Biochemist: The target is an NAD(P)H-dependent FMN reductase from Actinomycetota: MTTTTAPVPLRLAVVTGSSRSGRYAPAVTRWFVDAVGDRADLELDVLDVADLELPADGPALPPRSGQYDAPAAALAARLSAADAFVLVVPEYNHGYPAALKHAIDATYWEWAAKPVGFVSYGGAFGGVRAVEQLRQVVVELHGTTVRDQVAVPAVYAAFDQEGRARGEVPVIGDLDALLDQLLWWGRALRAARAEVPYAA

The starting design is a 77-residue minibinder: MSEVSDEELEAAAAEMSDEQLERYNELFLELLKRAVAATGDSYYGIAEYPQERSEGLYLVIQSVLHPDGDDEAEELL

Structure prediction before any mutation:
Amino acid sequence: MTTTTAPVPLRLAVVTGSSRSGRYAPAVTRWFVDAVGDRADLELDVLDVADLELPADGPALPPRSGQYDAPAAALAARLSAADAFVLVVPEYNHGYPAALKHAIDATYWEWAAKPVGFVSYGGAFGGVRAVEQLRQVVVELHGTTVRDQVAVPAVYAAFDQEGRARGEVPVIGDLDALLDQLLWWGRALRAARAEVPYAA
Amino acid sequence: MSEVSDEELEAAAAEMSDEQLERYNELFLELLKRAVAATGDSYYGIAEYPQERSEGLYLVIQSVLHPDGDDEAEELL
């Protein structure tokens, strides 16, 4: 008898959370994707907020209604397909970028009963202050944040203009712990949603 | 001893050549590895002691901008 006891890969959306010209978000995202490597337990979907064409004034209807305009509906479909999220986040003025919040604010239920992890970057603090503000946002969306995170301090020295690492990328935190927590929570919550749909 | 802000560190890095930035990255990586080892790999421990981090980054920048200076970079490493 051939059993299919191998776990279904966790679908992890990697959200590149900056839209500035010349941003480091693509380099940090590429580094993260490469560091995940050939793990068979994860299936990545890289979503760059800079590629989104959301209305500047926000959605016409509250996203909590589940009714979306076409650009928001496309974003919502990709988020809904994910079992877990990693937000790749710079720190701008002690906070997170407006473009990331704009994408979050265009959606709502797609985050519910799913774990969120963080890969931050910035100056000396590596963007950890922006992450702390995002944890409150995730709570409102009925999501949960995992305890471990990864921060890339002094990001302007870690990568060149082509987005290539100048050497080993300095990181604070434990990437394996972050991924293991996303897997644990993601599998548990995926199973829970399959058994009983999440209801706020 | 004066504190060095993130803005001062970033401004100094923006004036560096690619070769200087590569040296900066190497020295900063070594500083970070030492700080992680001392705090048990807790990034919140580094965040709790920003004076030590700022001082270390200042010394790394000084070593890159003034390569004929003291052995301060070796003391970091």

How does it sit?

Structural biologist: It has no reliable placement, so its contacts are unknown. All structures and binding changes here are computed, not measured.

Biochemist: Are the binder edits E10D in helix 1 and N25Q in helix 2 likely to hurt the interaction?

Structural biologist: Yes, they are predicted to. The mutant is also unplaced, so no contact explains why.

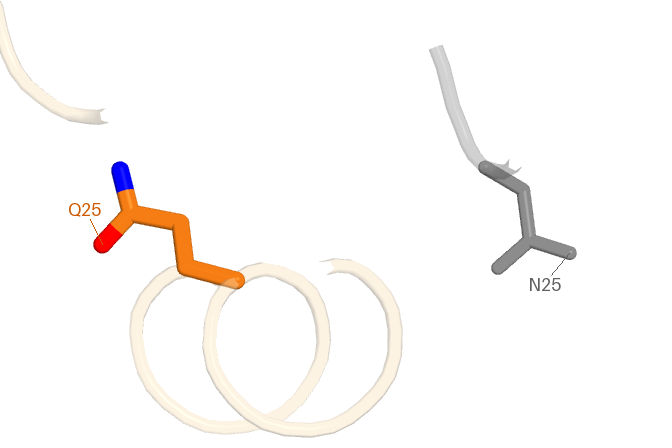
N25Q, with the old side chain gray and the new orange; target residues, blue in close-ups, are too distant to appear. Throughout, dashed lines are the polar contacts of just the one model drawn; a bond that most other predictions lack is treated as absent in the text.

Biochemist: Are L9I in helix 1 and L57F in helix 3 likely to strengthen binding?

Structural biologist: No, they are predicted to weaken it. Both positions stay hydrophobic, and the placement stays uncertain.

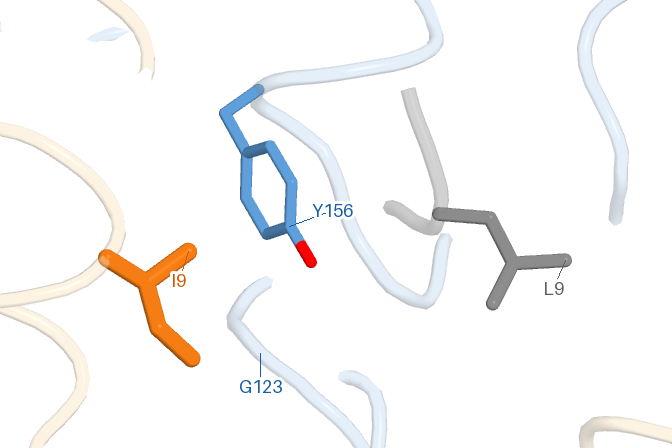
L9I with target Gly123 and Tyr156.

Biochemist: How would you categorise L21Q, in helix 2?

Structural biologist: Affinity-reducing, by prediction. Swapping leucine for an amide yields no dependable pose.

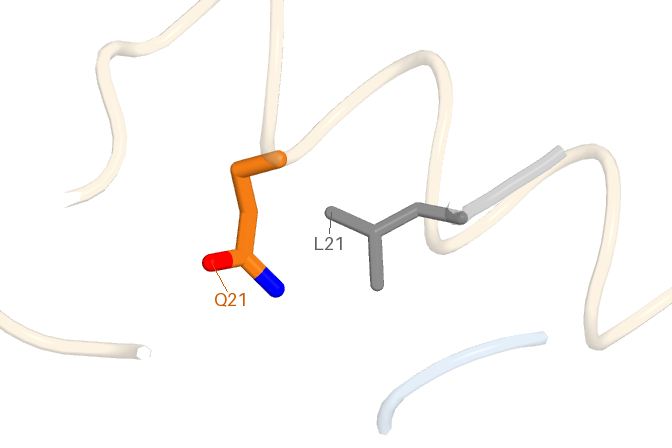
L21Q, with no target residue nearby.

Biochemist: How does N25S with I46V, in helix 3, compare with the baseline?

Structural biologist: It probably underperforms. Both side chains shrink, and the binder remains unsettled.

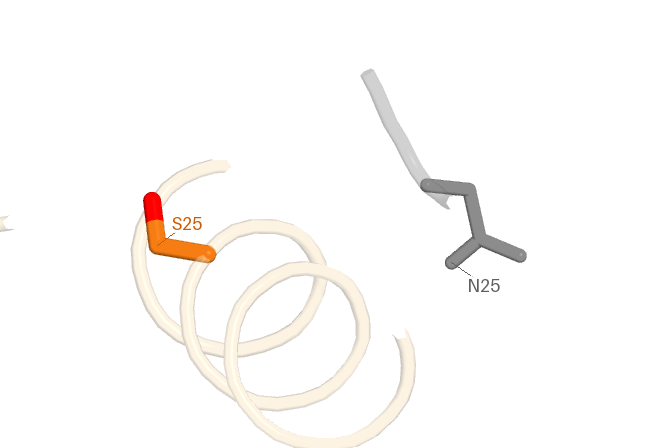
N25S, with no target residue in range.

Biochemist: Would you expect N25D to help engage the target?

Structural biologist: No, it should hinder engagement. An acid here brings no trustworthy pose either.

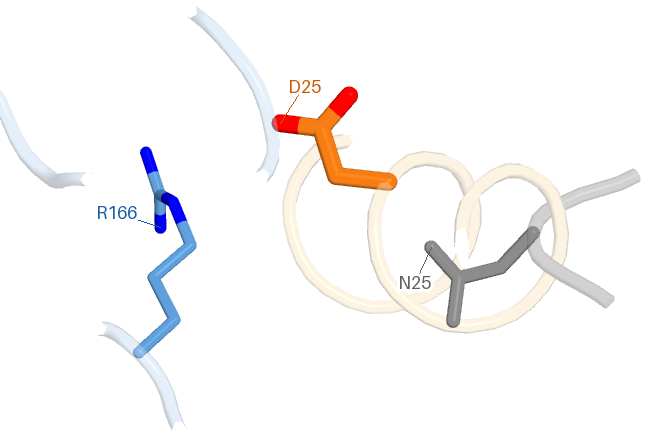
N25D with target Arg166.

Biochemist: Could E22L, in helix 2, boost binding?

Structural biologist: No, predicted binding falls, with no reliable contacts to explain it. The starting design remains the baseline.

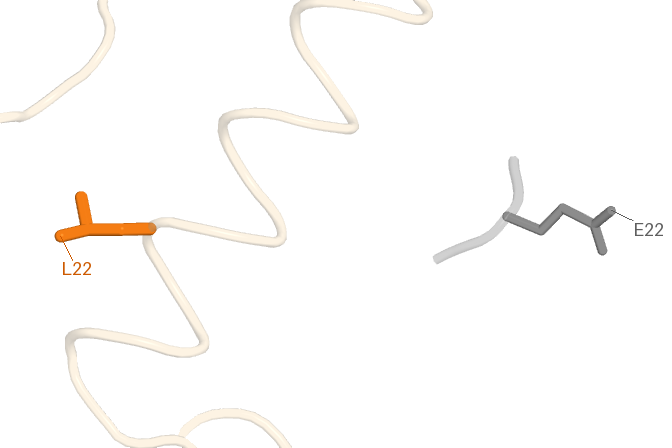
E22L, with no target residue close by.

Biochemist: Are D18E and F28Y, both in helix 2, likely to hurt?

Structural biologist: No, they should actually help, and the binder now has a credible pose. Glu18 forms a salt bridge with target Arg166, while Tyr28 rests against target Pro153, Ala154 and Pro170. The longer acid may reach the arginine more easily, and aromatic rings suit proline surfaces, but neither edit can be credited alone. This becomes the baseline.

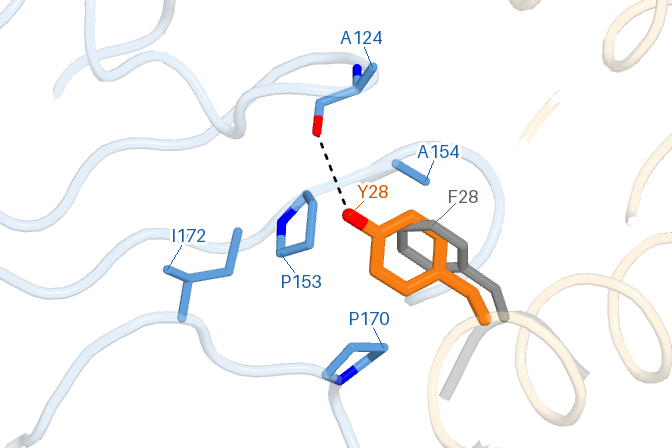
F28Y with target Pro153, Ala154 and Pro170.

Biochemist: Binder Glu10 lies against target Tyr156, and binder Tyr43, in helix 3, against target Ile172. Are E10M and Y43F likely to strengthen binding?

Structural biologist: No, they are predicted to weaken it, and the pose becomes unreliable. Each removes a polar group, and either loss could matter.

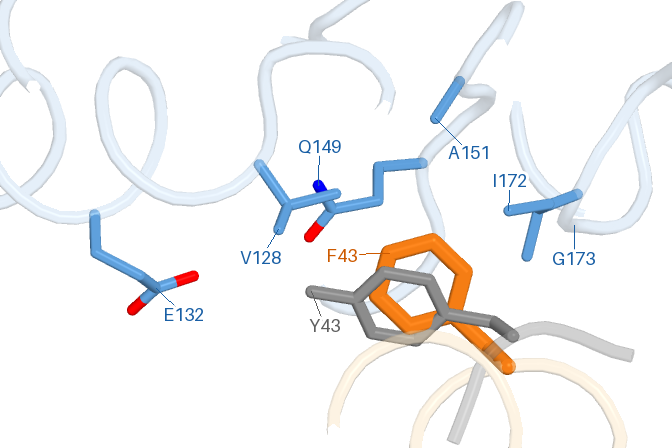
Y43F with target Val128, Gln149 and Ile172.

Biochemist: Leu29, in binder helix 2, touches target Glu168 and Pro170. How would you categorise L29N?

Structural biologist: Affinity-enhancing, by prediction. Asn29 keeps both contacts and adds a hydrogen bond to the Glu168 backbone, while binder Ile46 gains contact with target Val128. The amide probably satisfies a backbone group that leucine could only cover. This mutant is the new baseline.

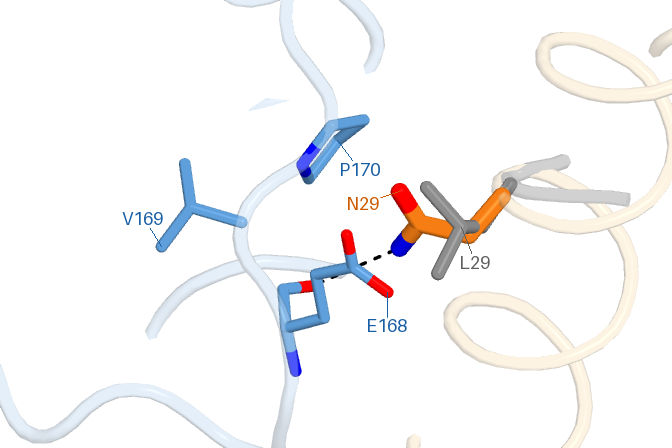
L29N with target Glu168, Val169 and Pro170.

Biochemist: Binder Arg53, in helix 3, hydrogen-bonds to the backbone of target Ala124 and touches Ile172. How does R53H with N29D, at that Glu168 contact, compare with the baseline?

Structural biologist: It probably underperforms by a wide margin, and loses its defined pose. Aspartate lacks the amide's hydrogen-bond donor and may repel Glu168, while histidine may lack arginine's reach.

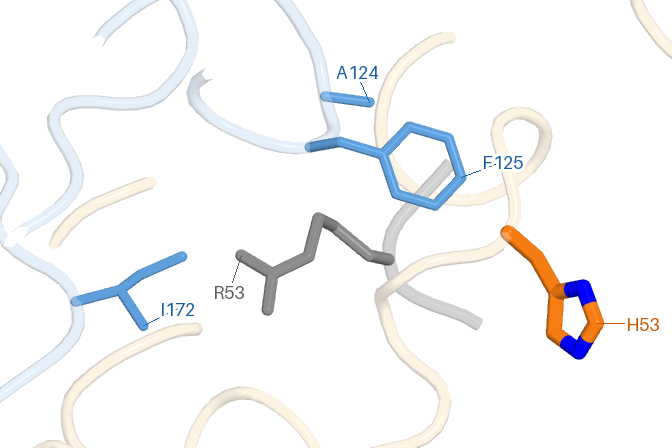
R53H overlaid on the baseline pose, with target Ala124, Phe125 and Ile172.

Biochemist: Binder Asn25 touches target Ala157 and hydrogen-bonds to the Glu168 backbone. Binder loop residue Ser42 pairs backbone to backbone with target Gly173. Would you expect N25K and S42Y to help?

Structural biologist: No, they should hinder engagement severely, leaving no convincing placement. Lysine may fit the asparagine's hydrogen bond poorly, or tyrosine may crowd the backbone pairing.

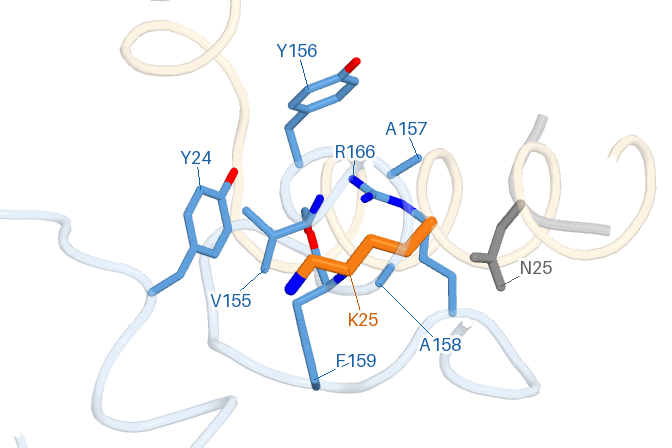
N25K overlaid on the baseline pose, with target Tyr156, Ala157 and Arg166.

Biochemist: Binder Glu10 still meets target Tyr156, and Lys33, in helix 2, forms a salt bridge with target Glu168. Could E10M with K33R boost binding?

Structural biologist: No, predicted binding drops sharply and the pose is uncertain. Arginine keeps the charge, and E10M has now appeared in two weaker mutants, so I suspect methionine, though it never appears alone.

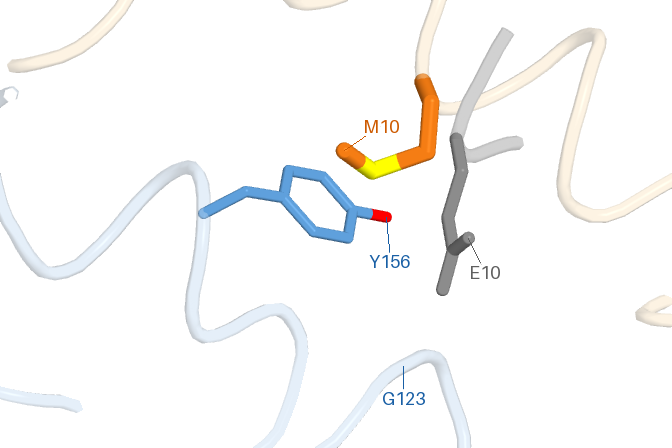
E10M with target Gly123 and Tyr156.

Biochemist: Binder Leu21 nestles against target Ala157 and Arg166, and Ser42 retains its Gly173 pairing. Are L21Y and S42H likely to hurt?

Structural biologist: Yes, considerably in the prediction, and no dependable pose remains. Both introduce rings, perhaps where space is tight, but their effects cannot be separated.

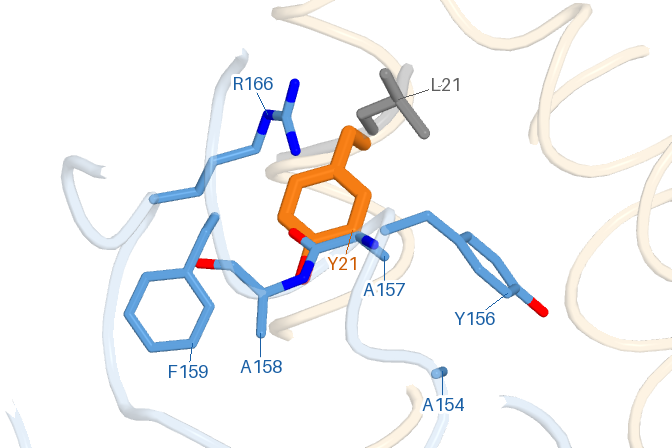
L21Y overlaid on the baseline pose, with target Tyr156, Ala157 and Arg166.

Biochemist: In binder helix 3, Ile46 contacts target Val128 and Ile172, and Pro50 contacts Phe125. Are I46T and P50L likely to strengthen binding?

Structural biologist: Yes, the predicted gain is large, and the binder shifts. Thr46 keeps only Ile172, while Leu50 meets target Pro153. Binder Glu10 gains a hydrogen bond to target Tyr24, and binder Leu32 and Tyr43 reach target Val171 and Gln149, respectively. The salt bridges from binder Asp6 to target Arg129 and binder Lys33 to target Glu168 disappear, as does Asn25's contact with Ala157.

Removing proline may regularise the helix, and the smaller threonine may allow reseating, though neither is isolated. This becomes the baseline.

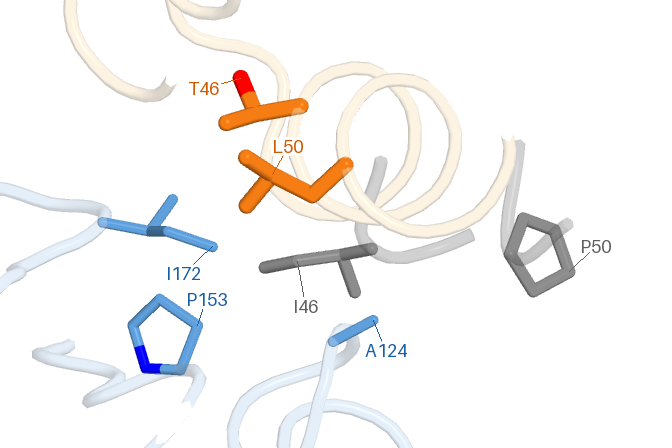
I46T and P50L with target Ala124, Pro153 and Ile172.

Biochemist: Binder Glu10 now engages target Tyr24 and Tyr156, and Ala47, in helix 3, touches target Phe125. How would you categorise E10A with A47L?

Structural biologist: Affinity-reducing, by prediction. Ala10 loses the hydrogen bond and only grazes Tyr156, although Leu47 adds target Val128 and Ile172. Binder Asn25 regains Ala157, Lys33 regains its salt bridge, and Tyr28 hydrogen-bonds to the target Ala124 backbone but leaves Pro170. The binder's own Tyr24 lets go of Tyr156. The losses around Tyr156 may outweigh the gains.

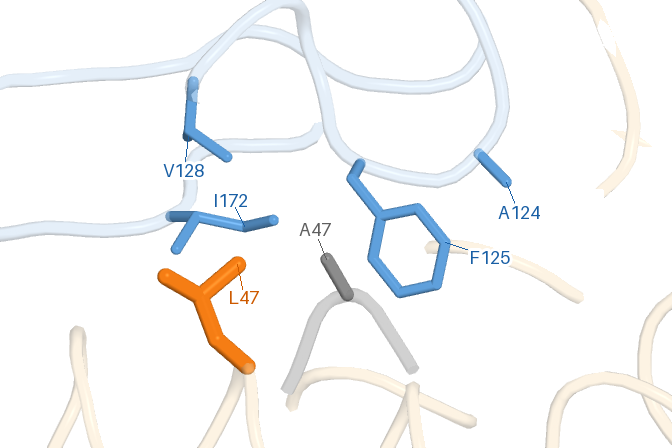
A47L with target Phe125, Val128 and Ile172.

Biochemist: Binder Leu9 leans on target Tyr156. Binder Tyr24, in helix 2, hydrogen-bonds to that tyrosine and packs against it and Ala157. How does L9R with Y24W compare with the baseline?

Structural biologist: It probably underperforms badly, with no reliable pose. Arginine puts charge into a hydrophobic contact, and tryptophan adds bulk while removing the hydroxyl; either could disrupt the grip on Tyr156.

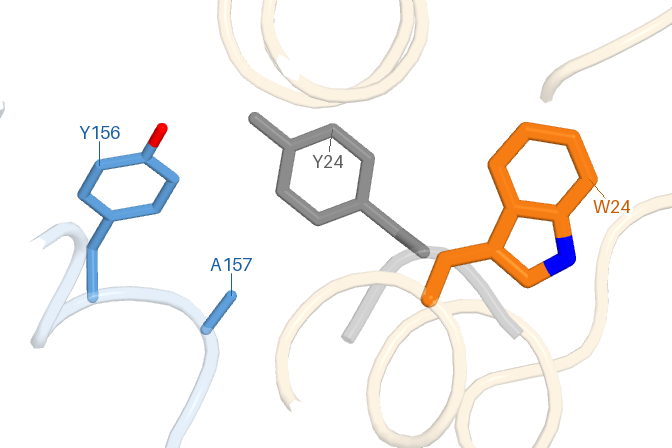
Y24W overlaid on the baseline pose, with target Tyr156 and Ala157.

Biochemist: Which design is best overall?

Structural biologist: The one carrying D18E, F28Y, L29N, I46T and P50L, predicted to bind far better than the start, with a confident interface: MSEVSDEELEAAAAEMSEEQLERYNELYNELLKRAVAATGDSYYGTAEYLQERSEGLYLVIQSVLHPDGDDEAEELL

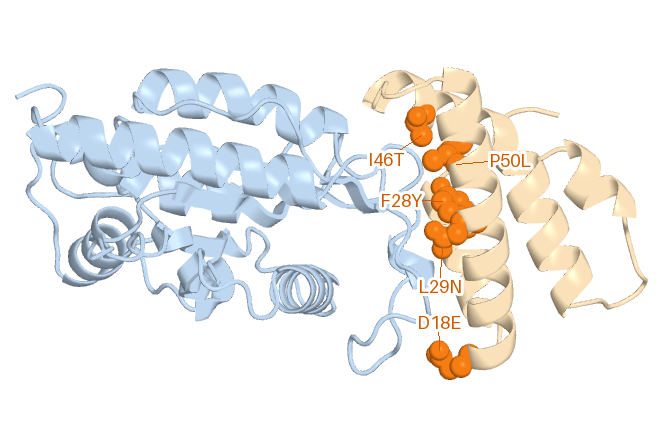
The final complex, target pale blue and binder pale orange, with side chains that differ from the start as orange spheres.

Biochemist: What does this target want from a binder?

Structural biologist: The predictions favor surrounding target Tyr156 with binder Leu9, Glu10, Ala13 and Tyr24, with Glu10 also hydrogen-bonding to target Tyr24. Along helix 2, they favor an acid at 18 and leucine at 21 facing target Arg166, tyrosine at 28 against Pro153 and Pro170, and leucine at 32 against Pro170 and Val171. Short amides at 25 and 29 bond to the Glu168 backbone; Asn29 is the only gain traced to a single edit.

In helix 3, they favor threonine at 46 beside target Ile172 together with leucine at 50 on Pro153. Binder Tyr43 bonds to the target Gln149 backbone, while Tyr44, Ala47, Glu48 and Gln51 cover target Phe125.

They disfavor removing the acid at 10, charge at 9, 25 or 29, and bulkier rings at 21, 24 or 42, although most of those warnings rest on paired edits.